Designing a nanobody against a DUF4174 domain-containing protein

The target is a DUF4174 domain-containing protein from Vibrionaceae, possibly a single domain of it, and the binder is a nanobody (VHH). All structures and binding outcomes here are computational predictions, and none has been measured.

Target sequence: MCRLPLLALIAFSASVASYPAYEPSWTHRSILYFAPSEDEYVRQFLYETLTNECALKERDVVTLVMTHDGFTEPSWLKLEFDVAKLAKIYRIDEEEHTAILIGKDGEEKYRWGKETDWSFINELIDSMPMRQREMRLQGSPCSI

Starting nanobody: EVQLVESGGGLVQAGGSLRLSCVASGIFNDGKVFAWYRQPPGNERDWVATILGDSTKYADSVKGRFTVSRDNAKNTLYLQMNSLEPEDTATYYCWDFQENIWGQGTLVTVSS

Modelled complex:
């Protein structure tokens, strides 16, 4: 039978809200943030996810932080995923900060460095055809 | 069917300037997202710049030297490359983010 369903996908037996780094979720987008250690840039990123929570939730974005030295947020991430294998699959330089936006289709859409321009990321997500349909159906209520 | 055609590549001396063009046959408005990538000889494709409306982003290696822009009336994406270095030698591609379509590329060679 066809082996194509294993297109470098992480094989997890998690729920339907699983980590779709390698397959379509159709329910959420992901930002994967890789760093060498839990440093000032990681702490800043985590703070910013809290201050942008409404915008992220409106766009169905899940944020995942992983460091080479073993820190993860959420903390269960390292229990469900092989972080080193994820970093290898996405060709992450262990000594650099790399963030990756993954669409609901499981495809990498954009990657950037240690600092996040949330306005640009939100605008990029809003440019996607599926996101534009979502906005027509539910609006864009996060104007606080 | 969307098509992208790059042009403007060539041989240039280090420190020189070059402007690349990418003409698109499909929808070309402020809602379209385009990017420039480059592939150095024998290497993988590297991101160079992205443009969404008036918003622009650049790789650190080209920041301050390269400028991406668009002319919606001409369906054309531009990459202005200044202060060129031998490390900028590559085939340059434009990419339509929404359609996931690449141009055929234009070769830029920077001599020392």
């Amino acid at each position: 039978m066809c082996r194509l369903p294993l297109l470098a996908l992480i094989a997890f037996s998690a729920s339907v809200a699983s980590y779709p780094a390698y397959e379509p979720s159709w329910t959420h987008r992901s930002i994967l943030y890789f760093a060498p250690s839990e440093d000032e840039y990681v702490r800043q990123f985590l703070y910013e996810t809290l201050t942008n929570e409404c915008a992220l939730k409106e766009r169905d974005v899940v944020t995942l932080v992983m460091t080479h030295d073993g820190f993860t947020e959420p903390s269960w991430l390292k229990l469900e995923f092989d972080v080193a294998k994820l970093a290898k699959i996405y060709r992450i330089d262990e000594e650099e900060h790399t963030a990756i936006l993954i669409g609901k289709d499981g495809e990498e859409k954009y990657r950037w460095g240690k600092e996040t321009d949330w306005s640009f990321i939100n605008e990029l997500i809003d440019s996607m055809p599926m996101r534009q349909r979502e906005m027509r159906l539910q609006g864009s209520p996060c104007s606080i | 069917e969307v098509q992208l055609v790059e042009s403007g590549g060539g041989l240039v001396q280090a420190g020189g300037s070059l402007r690349l063009s990418c003409v698109a046959s499909g929808i070309f408005n402020d809602g379209k997202v385009f990017a420039w990538y480059r592939q150095p000889p024998g290497n993988e494709r590297d991101w160079v710049a992205t443009i969404l409306g008036d918003s622009t982003k650049y790789a650190d290696s080209v920041k301050g030297r390269f400028t991406v822009s668009r002319d919606n009336a001409k369906n054309t994406l531009y990459l202005q490359m200044n202060s060129l270095e031998p490390e900028d030698t590559a085939t340059y591609y434009c990419w339509d983010f929404q359609e996931n379509i690449w141009g055929q590329g234009t070769l830029v060679t920077v001599s020392s």

Residues are numbered sequentially along each chain, without an antibody numbering scheme.

The starting design sits against a target helix and a neighboring strand. On the helix, the binder's Val33 (CDR1) rests on Leu124, while in CDR2, Leu52 lies against Glu123 and Leu124, and Ser55 against Phe120. Lys57, also in CDR2, meets Phe120 and forms a salt bridge with the target's Asp117. From CDR3, Phe97 contacts the target's Lys109, Leu124 and Met128, and Gln98 hydrogen-bonds to the backbone of Ser127. In the framework, Trp47 leans on the target's Tyr110 and Glu44 pairs with its Arg91.

Every replacement is in the binder. Each variant is made from, and compared with, the current lead, meaning the best design so far.

Problem. Which direction does predicted binding move with Lys32Asn?

Solution. Downward, so the starting design stays. Lys32, in CDR1, has no stable contact with the target, yet with the shorter, neutral asparagine no reliable binding pose emerges. The contacts do not explain the loss.

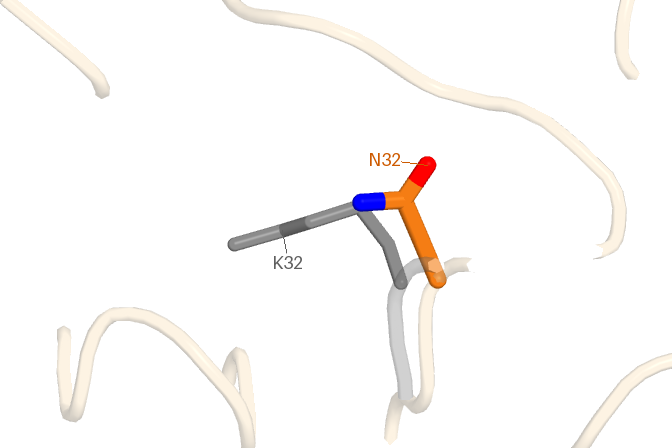
Lys32Asn, with no target residue near enough to draw; close-ups show the old side chain in gray, the new one in orange and target residues in blue. Each close-up shows one of several predicted models, with close polar atoms joined by dashes; some don't hold up in repeat predictions, and the text doesn't count them.

Problem. True or false: compared with the current lead, Glu99Thr changes predicted binding very little.

Solution. False; it deteriorates, and the replacement is dropped. Glu99, in CDR3, has no persistent partner on the target, but the threonine variant cannot be placed with confidence. An indirect effect on loop shape or charge is possible.

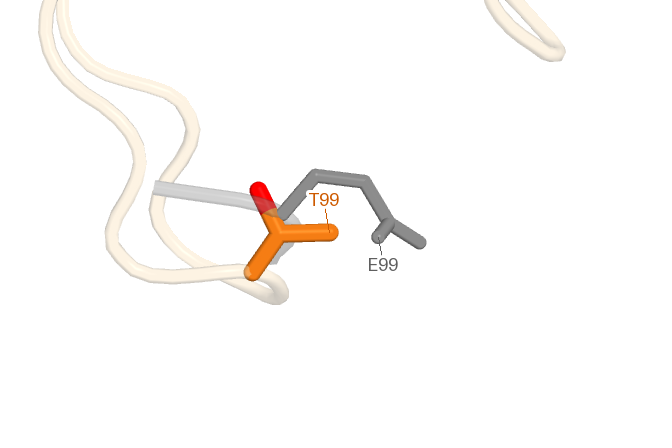
Glu99Thr, with no target residue within drawing range.

Problem. Any predicted binding penalty from Lys57Glu?

Solution. Yes, a penalty, and lysine stays. In CDR2, Lys57 lies against the target's Phe120 and forms a salt bridge with Asp117. The glutamate variant has no dependable pose. Reversing the charge would turn attraction to Asp117 into repulsion, which is the likely cause.

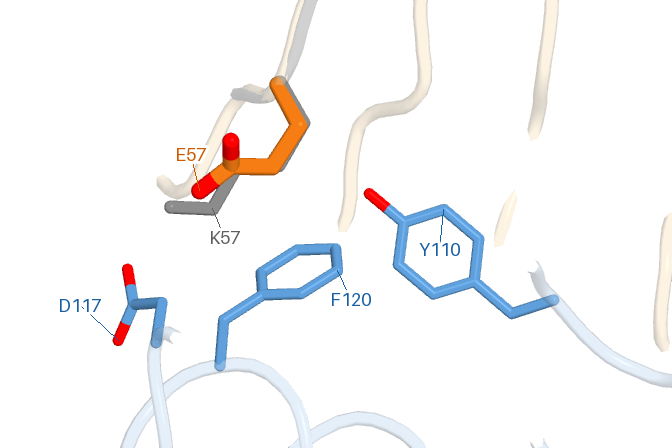
Lys57Glu overlaid on the earlier design's pose, with target residues Tyr110, Asp117 and Phe120.

Problem. Which way does Val33Gly move predicted binding?

Solution. Upward, and this variant becomes the current lead. Val33, in CDR1, rests on the target's Leu124, whereas glycine has no side chain and keeps no regular contact. New contacts appear elsewhere: the binder's Trp47 reaches Arg111, and its Leu52 extends to Phe120 and Ser127. Removing bulk may let the nanobody settle differently against the helix and strand, outweighing the lost contact.

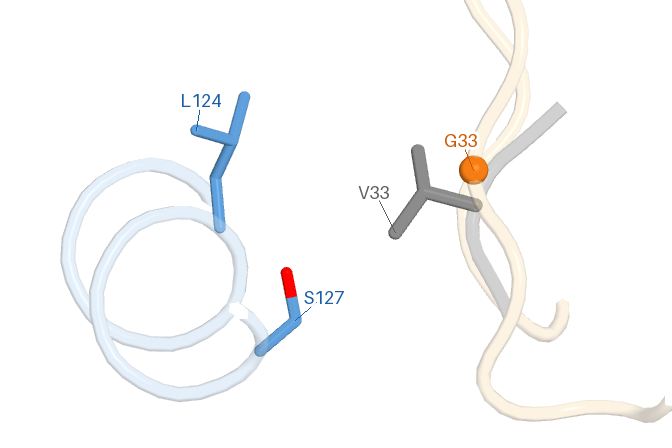
Val33Gly beside target residues Leu124 and Ser127.

Problem. True or false: Leu52Asn leaves predicted binding about where the current lead has it.

Solution. False; it deteriorates sharply, so leucine is kept. This CDR2 side chain lies along the target helix, touching Phe120, Glu123, Leu124 and Ser127. With asparagine, the pose becomes uncertain. The two side chains are similar in size, but a polar amide is probably a poor substitute against the oily surfaces of Phe120 and Leu124.

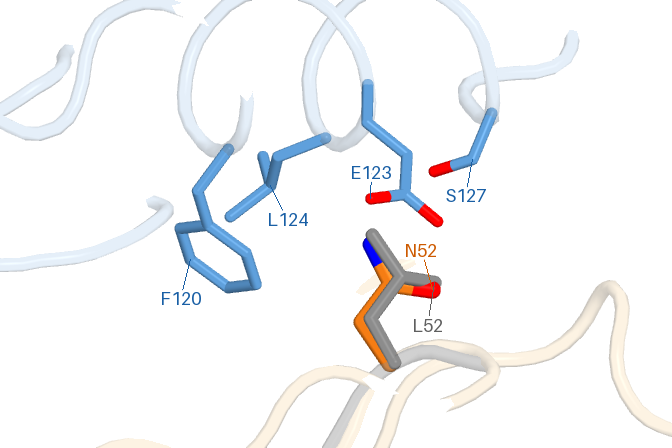
Leu52Asn overlaid on the earlier design's pose, with target residues Phe120, Glu123, Leu124 and Ser127.

Problem. Does Glu99Trp carry any predicted binding penalty?

Solution. Yes, a large one, and the current lead stands. In that lead, Glu99 of CDR3 only grazes the target's Pro129. Tryptophan offers much more surface, but yields no trustworthy pose. Since small threonine also fared worse, bulk alone is an unlikely explanation. Both remove a negative charge, which may matter, though the contacts cannot say.

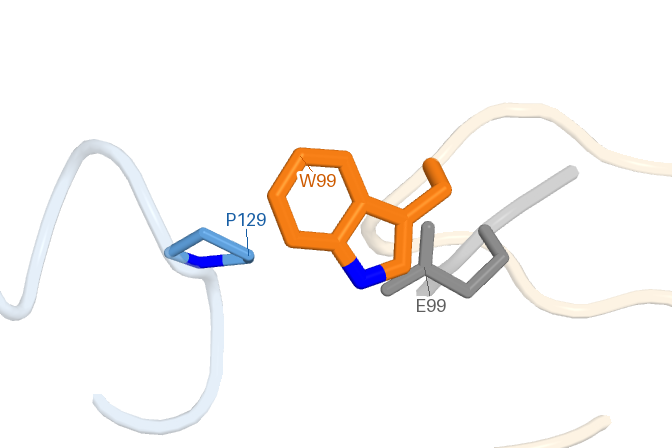
Glu99Trp near the target's Pro129.

Problem. In which direction does Asn100Asp take predicted binding?

Solution. Steeply downward, and it is not kept. Asn100, in CDR3, brushes the target's Glu107, and the aspartate variant has no well-defined pose. Aspartate has nearly the same shape as asparagine but lacks its hydrogen-bond donor and brings a negative charge. Either difference could be unwelcome beside a glutamate.

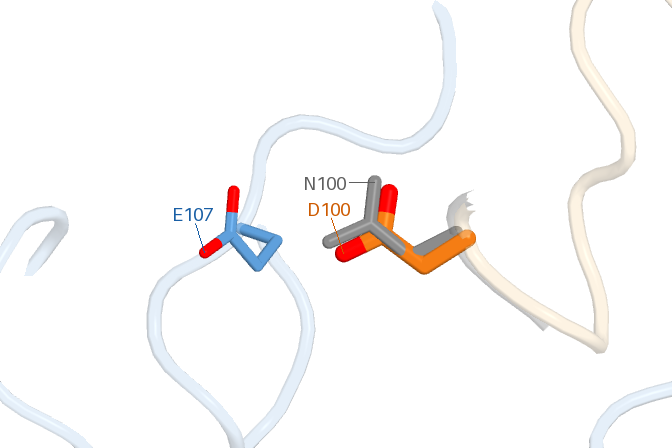
Asn100Asp overlaid on the earlier design's pose, with the target's Glu107.

Problem. True or false: compared with the current lead, Gly31Pro/Ser55Gly/Phe97Tyr changes predicted binding very little.

Solution. False; it falls a long way, and none of these replacements is carried forward. In the current lead, Gly31 (CDR1) skims the target's Ser127, Ser55 (CDR2) meets Phe120, and Phe97 (CDR3) lies against Leu124 and Met128. The variant cannot be positioned reliably. Proline restricts the backbone, glycine loosens it, and tyrosine adds a hydroxyl near hydrophobic residues. Because they arrive together, no single one can be blamed.

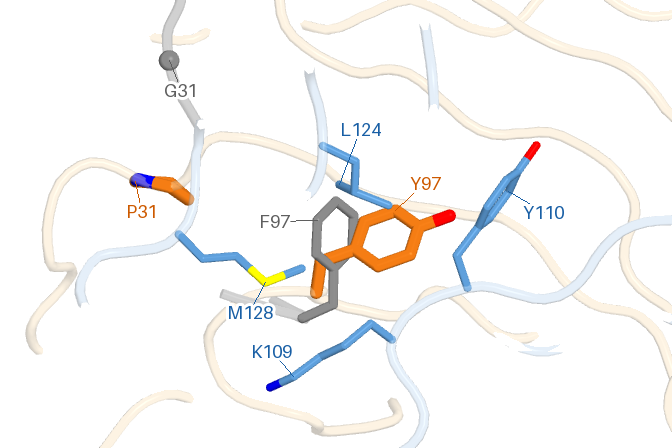
Phe97Tyr and Gly31Pro, with target residues Lys109, Tyr110, Leu124 and Met128.

Problem. Is a binding penalty predicted for Phe97Leu?

Solution. Yes, a heavy one, so phenylalanine stays. Its ring, in CDR3, contacts the target's Leu124 and Met128, and with leucine no convincing pose is found. Being hydrophobic is evidently not enough here. With glycine at binder position 33, the ring may supply coverage of Leu124 that a smaller, branched side chain cannot.

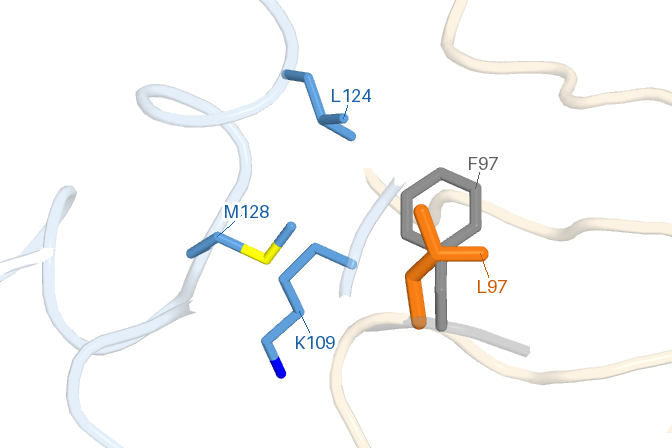
Phe97Leu among target residues Lys109, Leu124 and Met128.

Problem. Which direction does predicted binding move with Phe97Asp?

Solution. Far downward, leaving the current lead in place. The same ring on the target's Leu124 and Met128 gives way to a short, charged side chain, and the pose is again unresolved. Burying a carboxylate there would be costly, but leucine also lost badly. Losing the ring in this Gly33 design may be the shared cause.

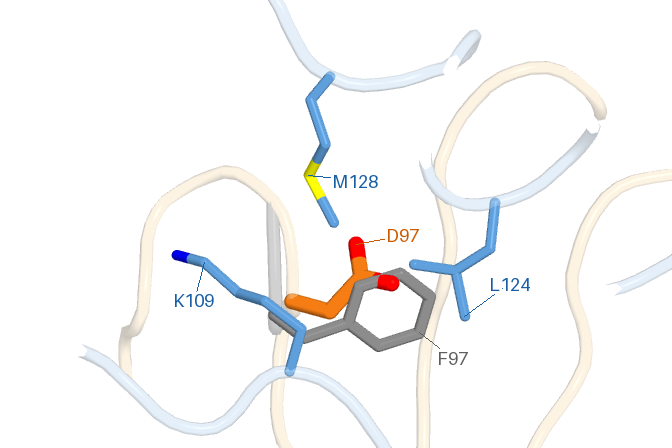
Phe97Asp overlaid on the earlier design's pose, with target residues Lys109, Leu124 and Met128.

Problem. True or false: Leu52Ile/Lys57Ser/Phe97Leu makes little difference to predicted binding.

Solution. False; it worsens greatly, and the set is discarded. In the current lead, Leu52 lies along the target helix, Lys57 touches Tyr110 and Phe120 while pairing with Asp117, and Phe97 covers Leu124 and Met128. The variant has no reliable pose. Isoleucine shifts a branch point, and serine cannot form the salt bridge. However, Phe97Leu alone already brings a large loss, so this says little about its companions.

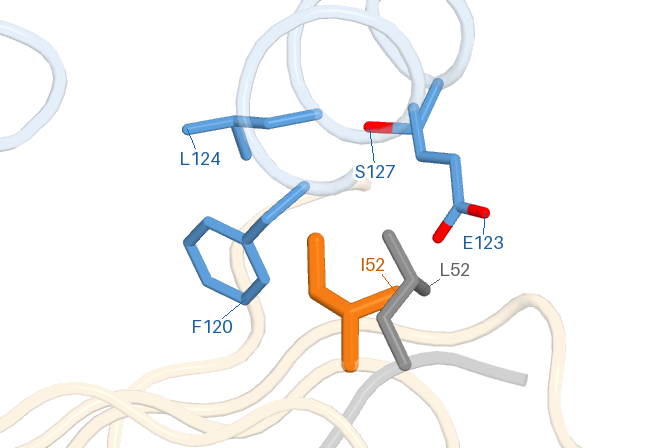
Leu52Ile with target residues Phe120, Glu123, Leu124 and Ser127.

Problem. Any predicted binding penalty from Trp95Lys?

Solution. Yes, a severe one, and tryptophan is retained. Trp95, at the base of CDR3, rests against the target's Lys109, while the lysine variant cannot be placed with any assurance. An aromatic ring is a good partner for a lysine's hydrocarbon chain and charged tip. The replacement probably loses that fit and brings like charges together.

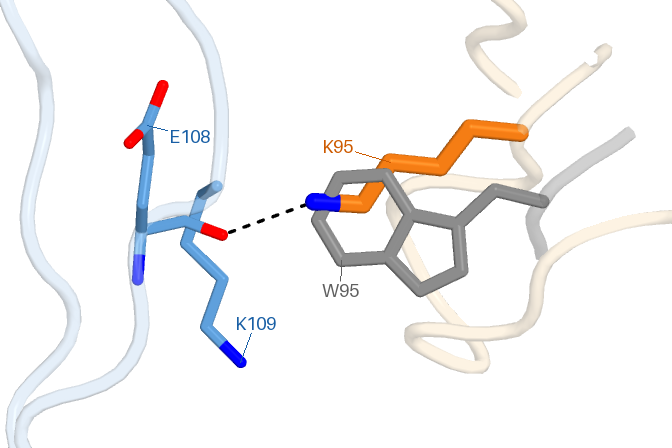
Trp95Lys near target residues Glu108 and Lys109.

Problem. Which way does predicted binding go with Asn100Lys?

Solution. Sharply downward, so asparagine remains. Asn100 makes only slight contact with the target's Glu107. A positive side chain might seem a natural partner, but no credible pose results. As aspartate also fared badly, this CDR3 position may prefer a compact, uncharged residue, perhaps because the target presents both Glu107 and Lys109 nearby.

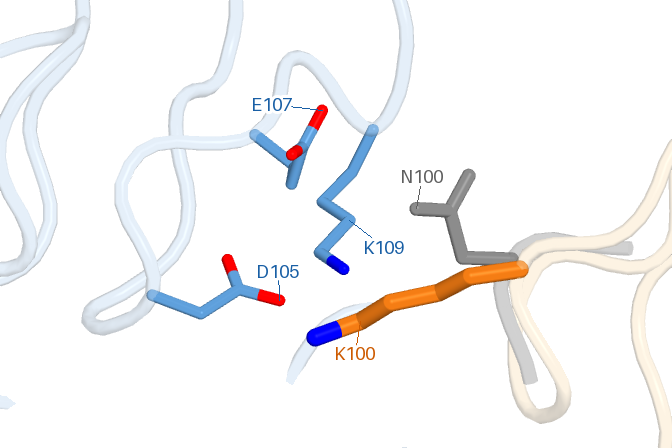
Asn100Lys overlaid on the earlier design's pose, with target residues Asp105, Glu107 and Lys109.

Problem. True or false: compared with the current lead, Ser55His changes predicted binding very little.

Solution. False; it deteriorates, and histidine is not adopted. Ser55, in CDR2, touches the target's Phe120. Histidine keeps that contact and adds a hydrogen bond to Glu123, so the contacts do not account for the decline. An added hydrogen bond does not guarantee a better design.

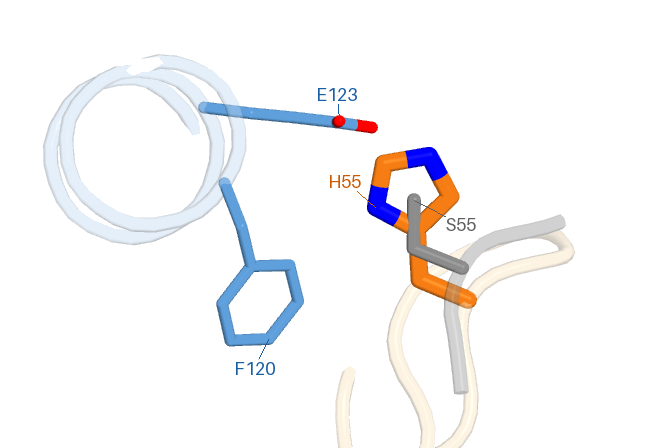
Ser55His with target residues Phe120 and Glu123.

Problem. Does Ser55Arg bring any predicted binding penalty?

Solution. None; it is a bonus, and this variant becomes the current lead. Like serine, arginine contacts the target's Phe120, but it also forms salt bridges with Asp117 and Glu123. Its long, flexible chain can lie against the ring while its positive tip reaches the acids. Histidine is shorter and usually neutral, which may be why it brings no such benefit.

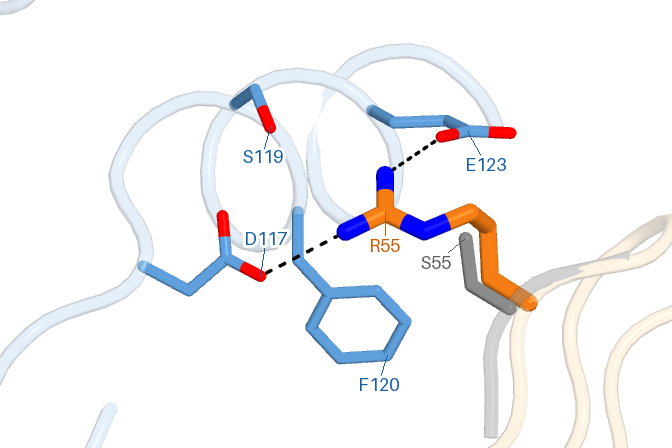
Ser55Arg with target residues Asp117, Ser119, Phe120 and Glu123.

Problem. Which direction does predicted binding move with Gly33Val/Phe97Ala/Asn100Ser?

Solution. Upward, and the whole set is carried forward. In CDR1, valine restores the contact with the target's Leu124 that glycine lacked. In CDR3, Phe97 had covered Leu124 and Met128, whereas alanine only brushes Lys109 and Met128. Ser100 turns asparagine's faint contact with the target's Glu107 into a hydrogen bond.

Elsewhere, the binder's Arg55 gains a hydrogen bond to Ser119, its Trp95 meets Glu107 and its Gln98 meets Pro129, while its Leu52 loses touch with Ser127. No replacement can be credited alone. One reading is that positions 33 and 97 share the space over Leu124, so that valine's return makes the ring dispensable. That would fit both the earlier gain from Gly33 beside Phe97 and the losses when the ring was replaced with glycine present.

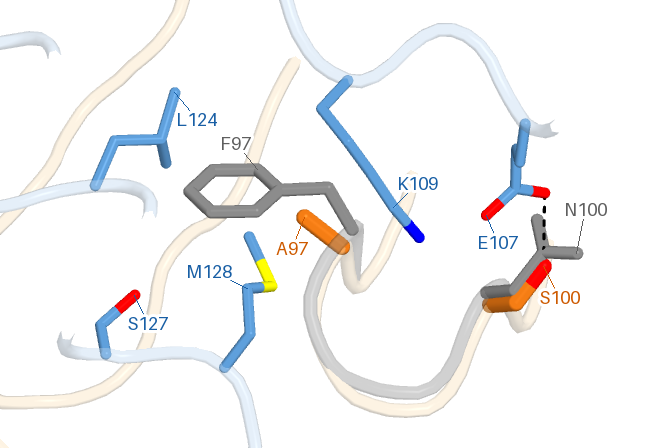
Phe97Ala and Asn100Ser, with target residues Glu107, Lys109, Leu124, Ser127 and Met128.

This last variant is the best overall, with a confidently modelled interface and far better predicted binding than the start. With Val33 restored, its net change is Ser55Arg/Phe97Ala/Asn100Ser.

Final nanobody: EVQLVESGGGLVQAGGSLRLSCVASGIFNDGKVFAWYRQPPGNERDWVATILGDRTKYADSVKGRFTVSRDNAKNTLYLQMNSLEPEDTATYYCWDAQESIWGQGTLVTVSS

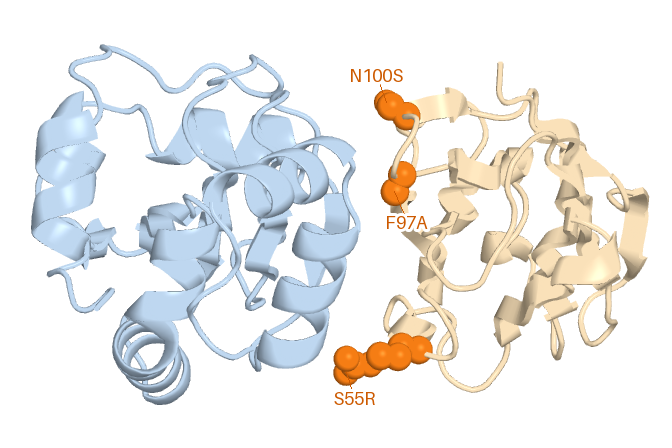
The final complex, with the target in pale blue, the binder in pale orange and side chains that differ from the start as orange spheres.

For this target, the predictions favor hydrophobic cover on the helix, with positive charge beside it. The binder's Leu52 lies across Phe120 and Leu124, while Arg55 pairs with Asp117 and Glu123, and Lys57 with Asp117. Positions 33 and 97 are best chosen together: glycine with phenylalanine does well, and valine with alanine, accompanied by Ser100, does best.

Along the target strand, the models favor aromatic partners, with the binder's Trp47 against Tyr110 and Arg111, and its Trp95 against Lys109 and neighboring Glu107. Small, neutral Ser100 hydrogen-bonds to Glu107, Gln98 holds the backbone of Ser127, and framework residues 44 to 46 engage the target's Arg91, with Asp46 supplying a salt bridge. Of these, only positions 95 and 100 were varied.

The predictions argue against asparagine at binder position 52, histidine at 55, glutamate at 57, lysine at 95, either charge at 100, and leucine or aspartate at 97 when 33 is glycine. They also favor leaving Lys32 and Glu99 in place, even though these make little or no direct contact with the target.